The target was cytochrome c from Anaerolineae.

Target sequence: MAAAGCDHRPQATTPPEATKAPEKPAMVGDVAKGEADYNQYCIACHGPGATGVQGLGKSWVTSEFIKGQTDDQLVAFIKVGRPASDPANTTGVDMPPKGGNPALNDQQLYDIVAYMRSINKP

Starting binder sequence: SMSFREMTREQQEGFLNQLNFLYRAVMKHVRRLEKKERVSRRTLELLRFYKRHFEEQIAKIKDIKEPAAQRTVRNLEELLRALERAIRKFER

Predicted complex (target, then binder):
């Protein structure tokens, strides 16, 4: 007799992630507008020229993470942030959703990502 | 550039929310730096950058009479005093 397992955890086995070819991003970013928004909303943690601040925000210039993501993935990451409790957070400081300004819209996020791309040289 | 008064209420709240987050994060960073005897020239230039940056942010909201904006100004003024103290210490 197999015991009926009363398990409060449903078994949700995720299949292997299918490999996808890169697609055009949902929106096209404007580098100049992105730089302006970087200087307003991101620069205090990521520093002048996005070169990073030890103990606050990582460099965008040398980031391998940025190089490895699509624009849609980077926008999704910025929307979620990286809390201090996340194992991937090496600074011990929250990166809050949208850098702490929930009023940033999608176009602004794509603009910021376009700027990020323009300076990323890992 | 859009002035604070031209923002929607949601944009204004987001702007102040972010400034208060930055106040807490940067103040904590400055307090850690103040424990050191010396900092690099790059770190000193960063402190000077912060002073200018937060002076500019205060200028955007210093005349807004709403209590939330005035609380934010007071927080940033406390941060500016800490930044000025740290800069004086490390400029020798």
């Amino acid at each position: 007799m197999a015991a009926a397992g009363c398990d409060h955890r449903p078994q949700a086995t995720t299949p292997p992630e299918a490999t996808k070819a890169p697609e055009k991003p949902a929106m096209v970013g404007d580098v100049a507008k992105g730089e302006a928004d970087y200087n307003q909303y991101c620069i205090a943690c990521h520093g002048p020229g996005a070169t990073g601040v030890q103990g606050l925000g990582k460099s965008w210039v040398t980031s391998e993470f940025i190089k490895g993501q699509t624009d849609d993935q980077l926008v999704a990451f910025i929307k979620v942030g990286r809390p201090a409790s996340d194992p991937a957070n090496t600074t011990g400081v929250d990166m809050p959703p949208k850098g702490g300004n929930p009023a940033l819209n999608d176009q602004q996020l794509y603009d910021i990502v376009a700027y990020m791309r323009s300076i990323n040289k890992p | 550039s859009m002035s604070f008064r031209e923002m929607t209420r949601e944009q204004q709240e987001g702007f102040l929310n972010q400034l208060n987050f930055l106040y807490r994060a940067v103040m904590k960073h400055v307090r850690r730096l103040e424990k050191k005897e010396r900092v690099s020239r790059r770190t000193l230039e960063l402190l000077r950058f912060y002073k200018r940056h937060f002076e500019e942010q205060i200028a955007k909201i210093k005349d807004i009479k709403e209590p939330a904006a005035q609380r934010t100004v007071r927080n940033l003024e406390e941060l500016l005093r800490a930044l000025e103290r740290a800069i004086r210490k490390f400029e020798r």

All structures and changes in binding described here were computed, not measured.

The first mutant was Glu10→His/Tyr50→Leu. Glu10, in the binder's first helix, grazed target Ala103; Tyr50, in the second, lay against target Ala44 and hydrogen-bonded to its backbone. The pair was predicted to improve binding and became the running best. His10 rested on Ala103, and Leu50 kept the nonpolar contact without the hydrogen bond. Closer packing at Ala103 may have helped, but neither replacement was tested alone.

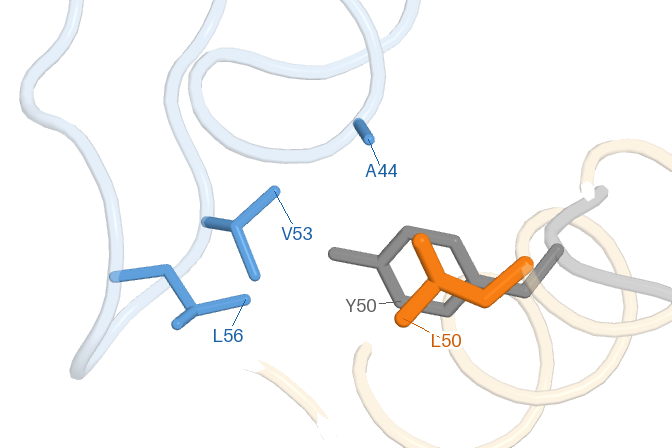
Tyr50→Leu near target Ala44, Val53 and Leu56, with the old side chain gray, the new one orange and target residues blue. Each close-up shows one of several predicted models, with close polar atoms joined by dashes; the description keeps to bonds found in a majority of the models.

In Arg32→Pro/Leu50→Met, the arginine had only brushed target Gly55 and Val93, while the leucine had covered Ala44. Predicted affinity was about the same, and the running best was kept. Pro32 made no steady contact and Met50 only light ones, suggesting that neither site demanded a tight fit.

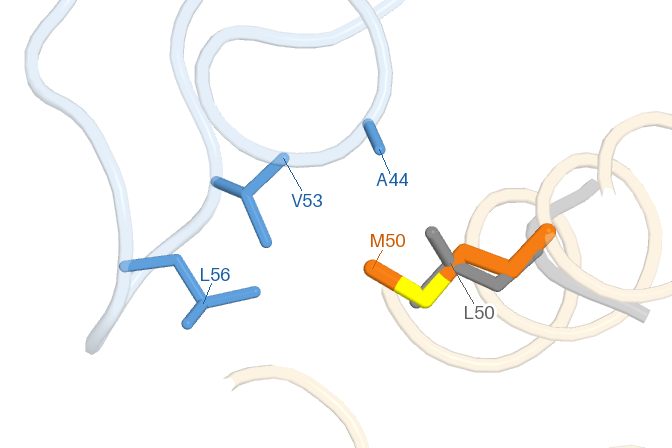
Leu50→Met beside target Ala44, Val53 and Leu56.

Phe21→Tyr/Leu46→Gln altered a ring lying against target Asp94 and Pro96 and a second-helix leucine touching target Val53. The mutant was predicted to be neutral and was not retained. Both packing contacts with Pro96 and Val53 survived, and new hydrogen bonds ran from Tyr21 to the Asp94 backbone and from Gln46 to that of target Gly52 and Gln54. These may merely have repaid the cost of removing water from the polar groups.

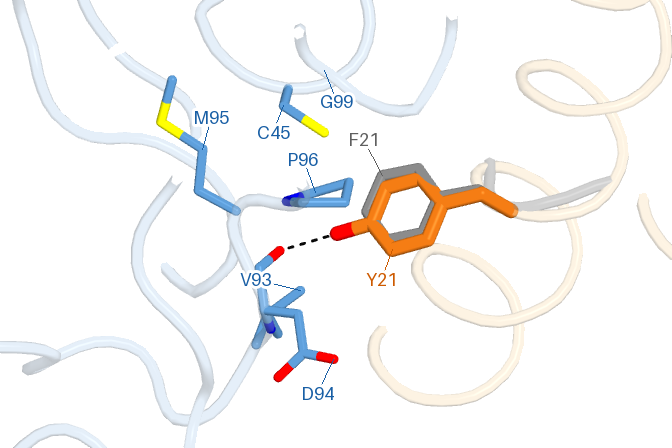
Phe21→Tyr with target Cys45, Asp94 and Pro96.

His29→Leu/Arg32→Trp changed two first-helix residues, the histidine resting on target Gly55 and Leu56 and the arginine at the edge of the interface. It scored below the running best. Leu29 kept Leu56 but lost Gly55, and Trp32 only skimmed target Gln54. The added hydrophobic surface apparently found little to cover.

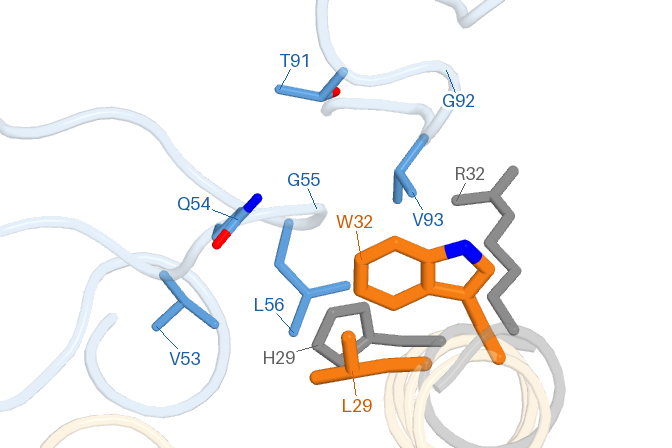
His29→Leu/Arg32→Trp near target Gln54, Gly55, Leu56 and Val93.

Gln57 and Lys60, in the second helix, both hydrogen-bonded to target Gln40. With Gln57→Glu/Lys60→Arg, predicted affinity decreased. Neither new residue kept its bond. Although these replacements are conventionally conservative, glutamate lacks glutamine's donor group, and arginine presents its donors in a different geometry from lysine.

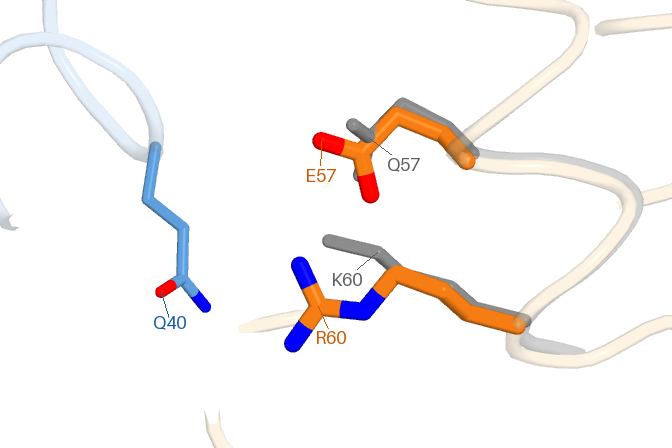
Gln57→Glu/Lys60→Arg beside target Gln40.

Lys28→Gln/Phe49→Arg replaced a lysine in marginal contact with target Gly92 and a second-helix ring set against target Ile43 and Pro48. The pair was predicted to impair binding severely. Gln28 had no steady partner, and Arg49 retained Pro48 but lost Ile43. Putting a charge on this nonpolar patch was the likelier cause.

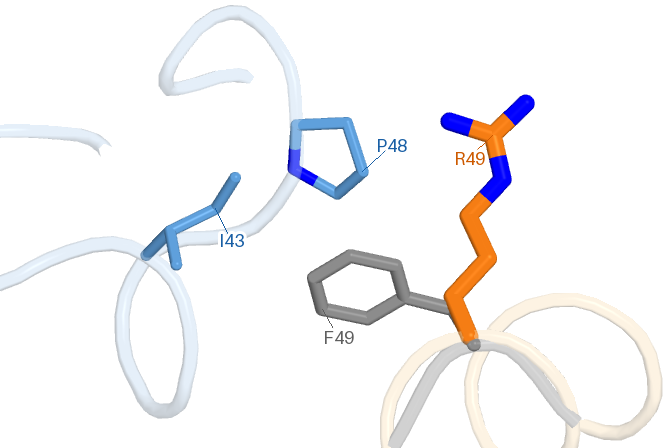
Phe49→Arg with target Ile43 and Pro48.

The next mutant was Gln18→Leu/Phe21→Met. Gln18, in the first helix, hydrogen-bonded to the backbone of target Tyr41 and Gly99 and nestled against Tyr41, Gly100 and Asn101; Phe21 covered Asp94 and Pro96. Predicted affinity was lower. Leu18 preserved the packing but could not supply the side-chain hydrogen bonds, Met21 kept only Pro96, and binder Gln57 lost its bond to Gln40. Unsatisfied backbone groups on the target probably contributed.

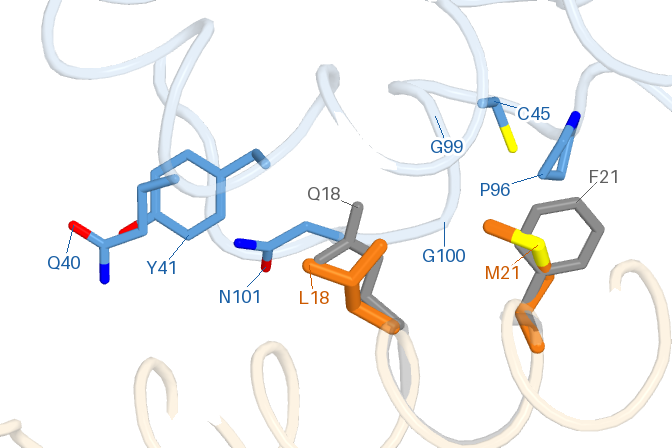
Gln18→Leu/Phe21→Met among target Tyr41, Pro96, Gly99 and Gly100.

Gln18→Trp/Ala25→Val enlarged the same glutamine and an alanine that lightly touched target Leu56 and Val93. This mutant scored far below the running best. Val25 met Val93, and Trp18 reached Gln40 and still bonded to Tyr41, but the hydrogen bonds to Gly99 and Gly100 disappeared, including one from binder Asn17. The bulky indole may have disturbed the fit against this glycine-rich loop.

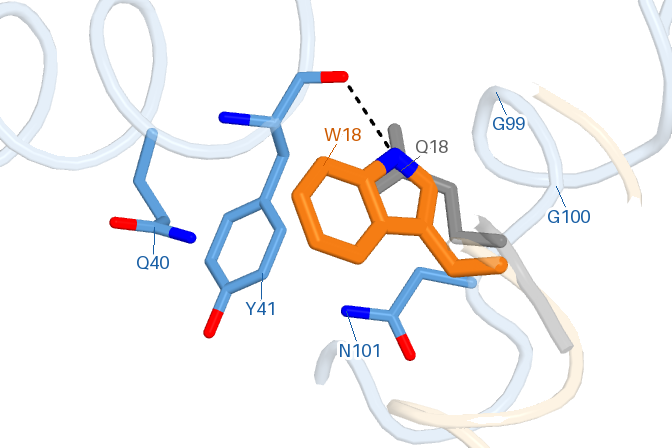
Gln18→Trp with target Gln40, Tyr41, Gly99 and Gly100.

In Gly14→Ser/Arg42→Gln, the first-helix glycine had lain close to target residues Gly100 to Ala103, and the second-helix arginine had hydrogen-bonded to target Thr51 and the Gly52 backbone. The combination was predicted to be deleterious. Gln42 lost those bonds. Ser14 gained packing and a bond to the Ala103 backbone, but the main-chain hydrogen bond between binder Gln18 and Gly100 vanished. Even a small side chain may have pushed the loop away.

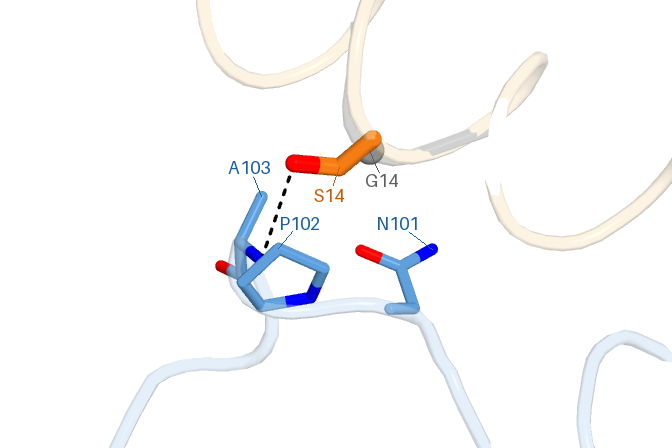
Gly14→Ser beside target Asn101, Pro102 and Ala103.

Gln18→Phe/Leu50→Val replaced the amide bridging Tyr41 and Gly99 and the leucine on Ala44. Predicted affinity fell sharply, and the complex could not be modelled reliably. No new contacts could be assigned, although a phenyl ring cannot make the glutamine's hydrogen bonds.

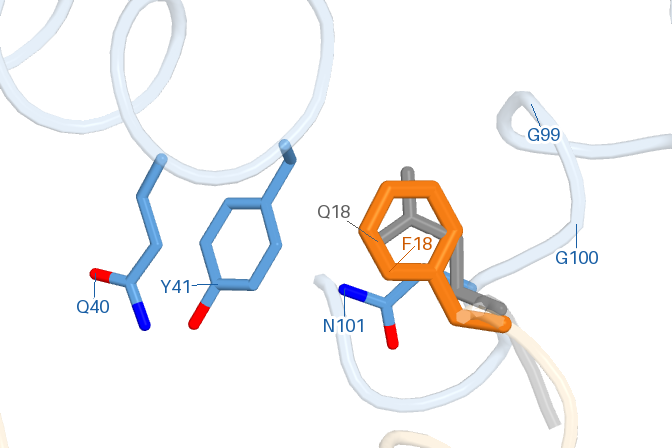
Gln18→Phe near target Tyr41, Gly99 and Gly100.

Gln18→Asn/His53→Phe shortened that bridging amide and replaced a second-helix histidine loosely touching target Asn39, Gln40, Ile43 and Ala44. Predicted affinity increased, and this mutant became the running best. Asn18 kept the hydrogen bonds to Tyr41 and Gly99 with less packing, while Phe53 settled onto Ile43 and Ala44. Covering the nonpolar patch while preserving the polar network plausibly explained the gain, though the two contributions were not separated.

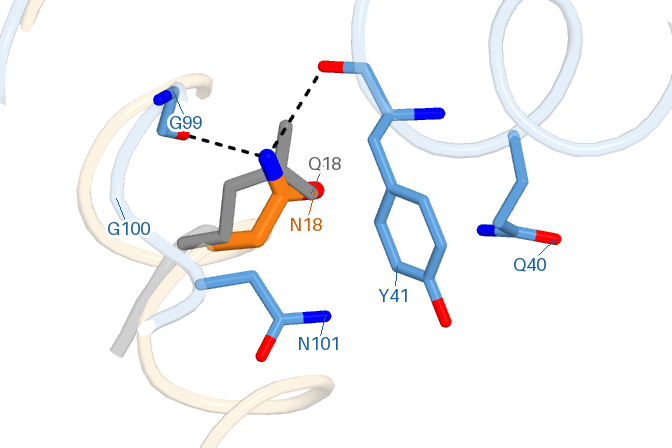
Gln18→Asn with target Tyr41, Gly99 and Gly100.

His10→Arg/Ala25→Leu changed the histidine on Ala103 and the alanine near target Cys45, Leu56 and Val93. It was predicted to impair binding. Arg10 bonded to the Pro102 backbone but approached the positive charge of target Lys98, and Leu25 pressed against Leu56 and Val93. Repulsion or crowding could have outweighed the added contacts.

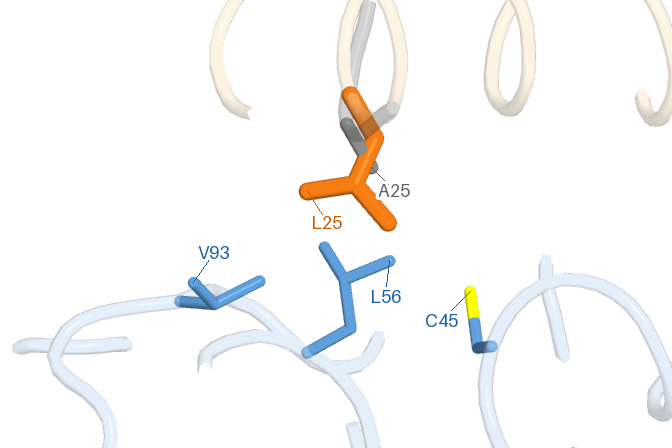
Ala25→Leu among target Cys45, Leu56 and Val93.

Asn17→Gln/Leu50→Arg lengthened the amide bonded to the Gly100 backbone and put a charge in place of the leucine on Ala44. Predicted affinity was far lower, and no dependable binding arrangement emerged. A misplaced amide or a buried charge might have been responsible, but there were no contacts to judge by.

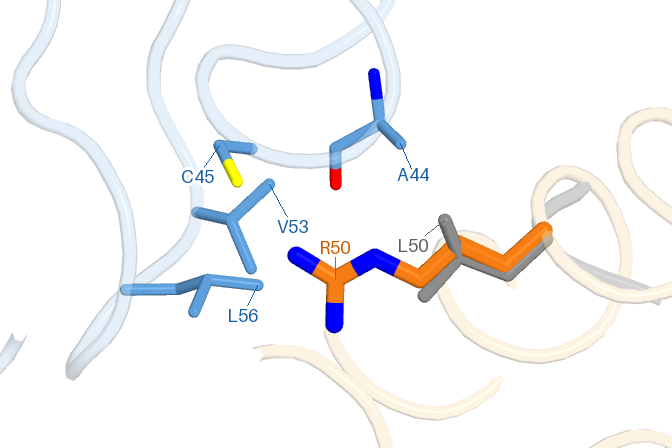
Leu50→Arg, laid onto the pose of the running best, near target Ala44, Cys45, Val53 and Leu56.

Arg42→Tyr/Leu50→Gly removed the arginine bonded to Thr51 and Gly52 and the side chain covering Ala44. Predicted affinity hardly changed, so the running best stood. Tyr42 still bonded to Thr51, Gly50 made no steady contact, and binder Leu46 reached Pro48. Leu50 thus seemed dispensable here, perhaps because Phe53 also covered Ala44.

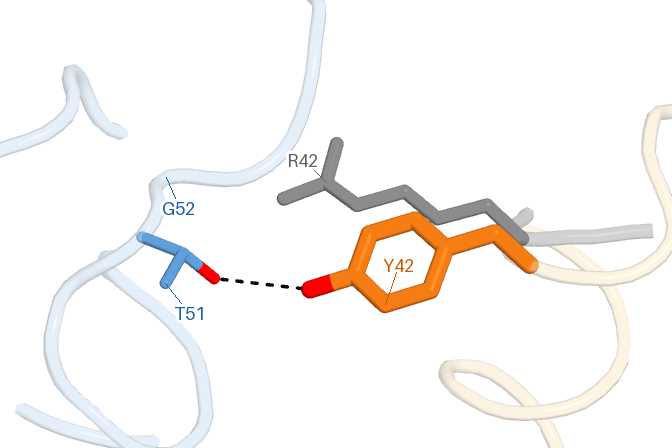
Arg42→Tyr beside target Thr51 and Gly52.

In Phe21→Leu/Lys60→Ile, the ring had rested on Cys45 and Pro96, and the lysine had bonded to Gln40. The mutant was predicted to be strongly deleterious. Leu21 held only Pro96, and Ile60 had no steady partner. Both losses probably mattered, as each position had also been changed in an earlier mutant with lower predicted affinity.

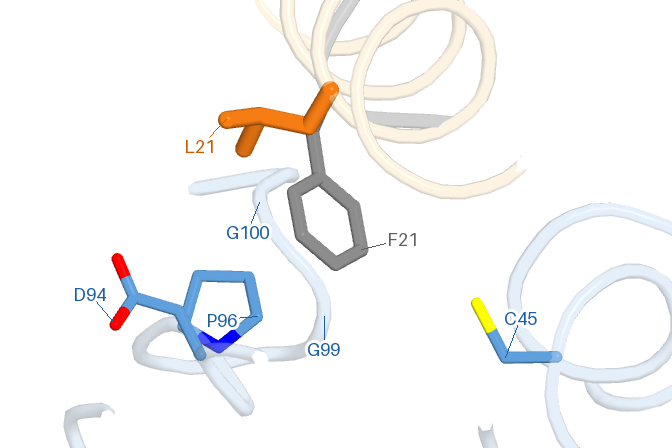
Phe21→Leu with target Cys45, Asp94 and Pro96.

Asn18→Val/Gln57→Tyr replaced the amides bonded to Tyr41 and Gly99 and to Gln40, respectively. It scored far below the running best, and the binder could not be placed with confidence. Loss of polar anchoring on both helices was a plausible cause, though no structure could confirm it.

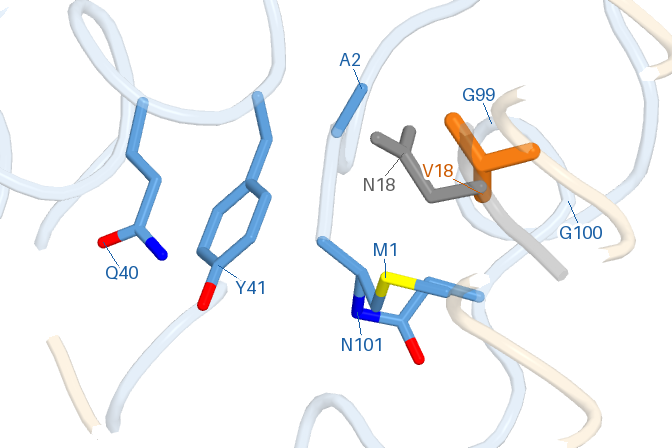
Asn18→Val near target Gln40, Tyr41, Gly99 and Gly100.

Arg42→Ile/Leu46→Met changed the arginine at Thr51 and Gly52 and the leucine on Val53. The pair was predicted to be neutral and was not adopted. Ile42 made no steady contact, Met46 spanned Pro48 and Val53, and binder Phe15 touched Tyr41. Either the new packing compensated or the arginine's bonds were worth little, the latter pointing to Ser14 as the liability in Gly14→Ser/Arg42→Gln.

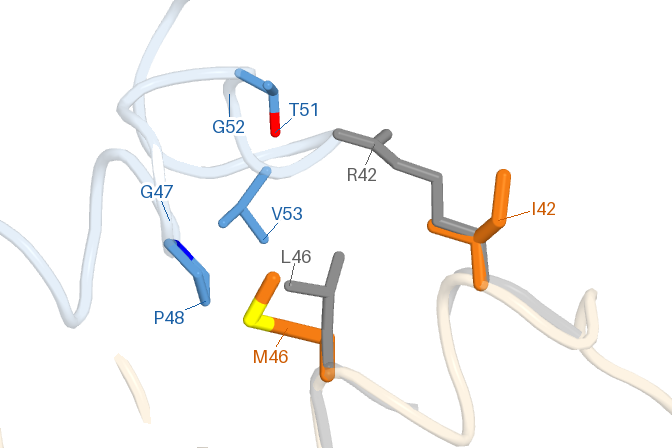
Arg42→Ile/Leu46→Met with target Pro48, Thr51, Gly52 and Val53.

The best design overall carried Glu10→His/Gln18→Asn/Tyr50→Leu/His53→Phe. Its predicted affinity was far higher than that of the starting binder, and its interface was modelled with confidence.

Final binder sequence: SMSFREMTRHQQEGFLNNLNFLYRAVMKHVRRLEKKERVSRRTLELLRFLKRFFEEQIAKIKDIKEPAAQRTVRNLEELLRALERAIRKFER

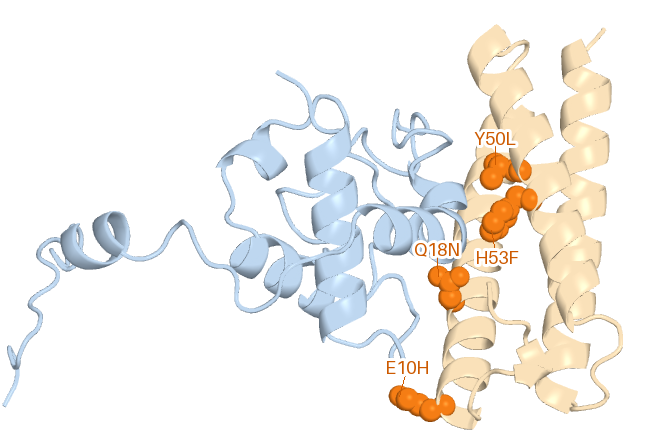
The final complex, with the target pale blue, the binder pale orange and side chains that differ from the start shown as orange spheres.

Because replacements came in pairs, the preferences at single positions remain inferences. The predictions favored a compact amide at binder position 18, bonded to the backbone of target Tyr41 and Gly99, supported by binder Asn17 at target Gly100 and by binder Gln57 and Lys60 at target Gln40. They also favored aromatic rings on the nonpolar surfaces: phenylalanine or tyrosine at 21 against target Pro96, and phenylalanine at 49 and 53 over target Ile43, Ala44 and Pro48. Histidine suited binder positions 10 and 29, while 42 and 46 accepted varied side chains and 50 accepted leucine, methionine or glycine. The changes to avoid, on these predictions, were hydrophobic or bulky residues at 18, aliphatic ones at 21, added bulk at 14 or 25, arginine at 49, 50 or near target Lys98, and any loss of the hydrogen bonds to target Gln40.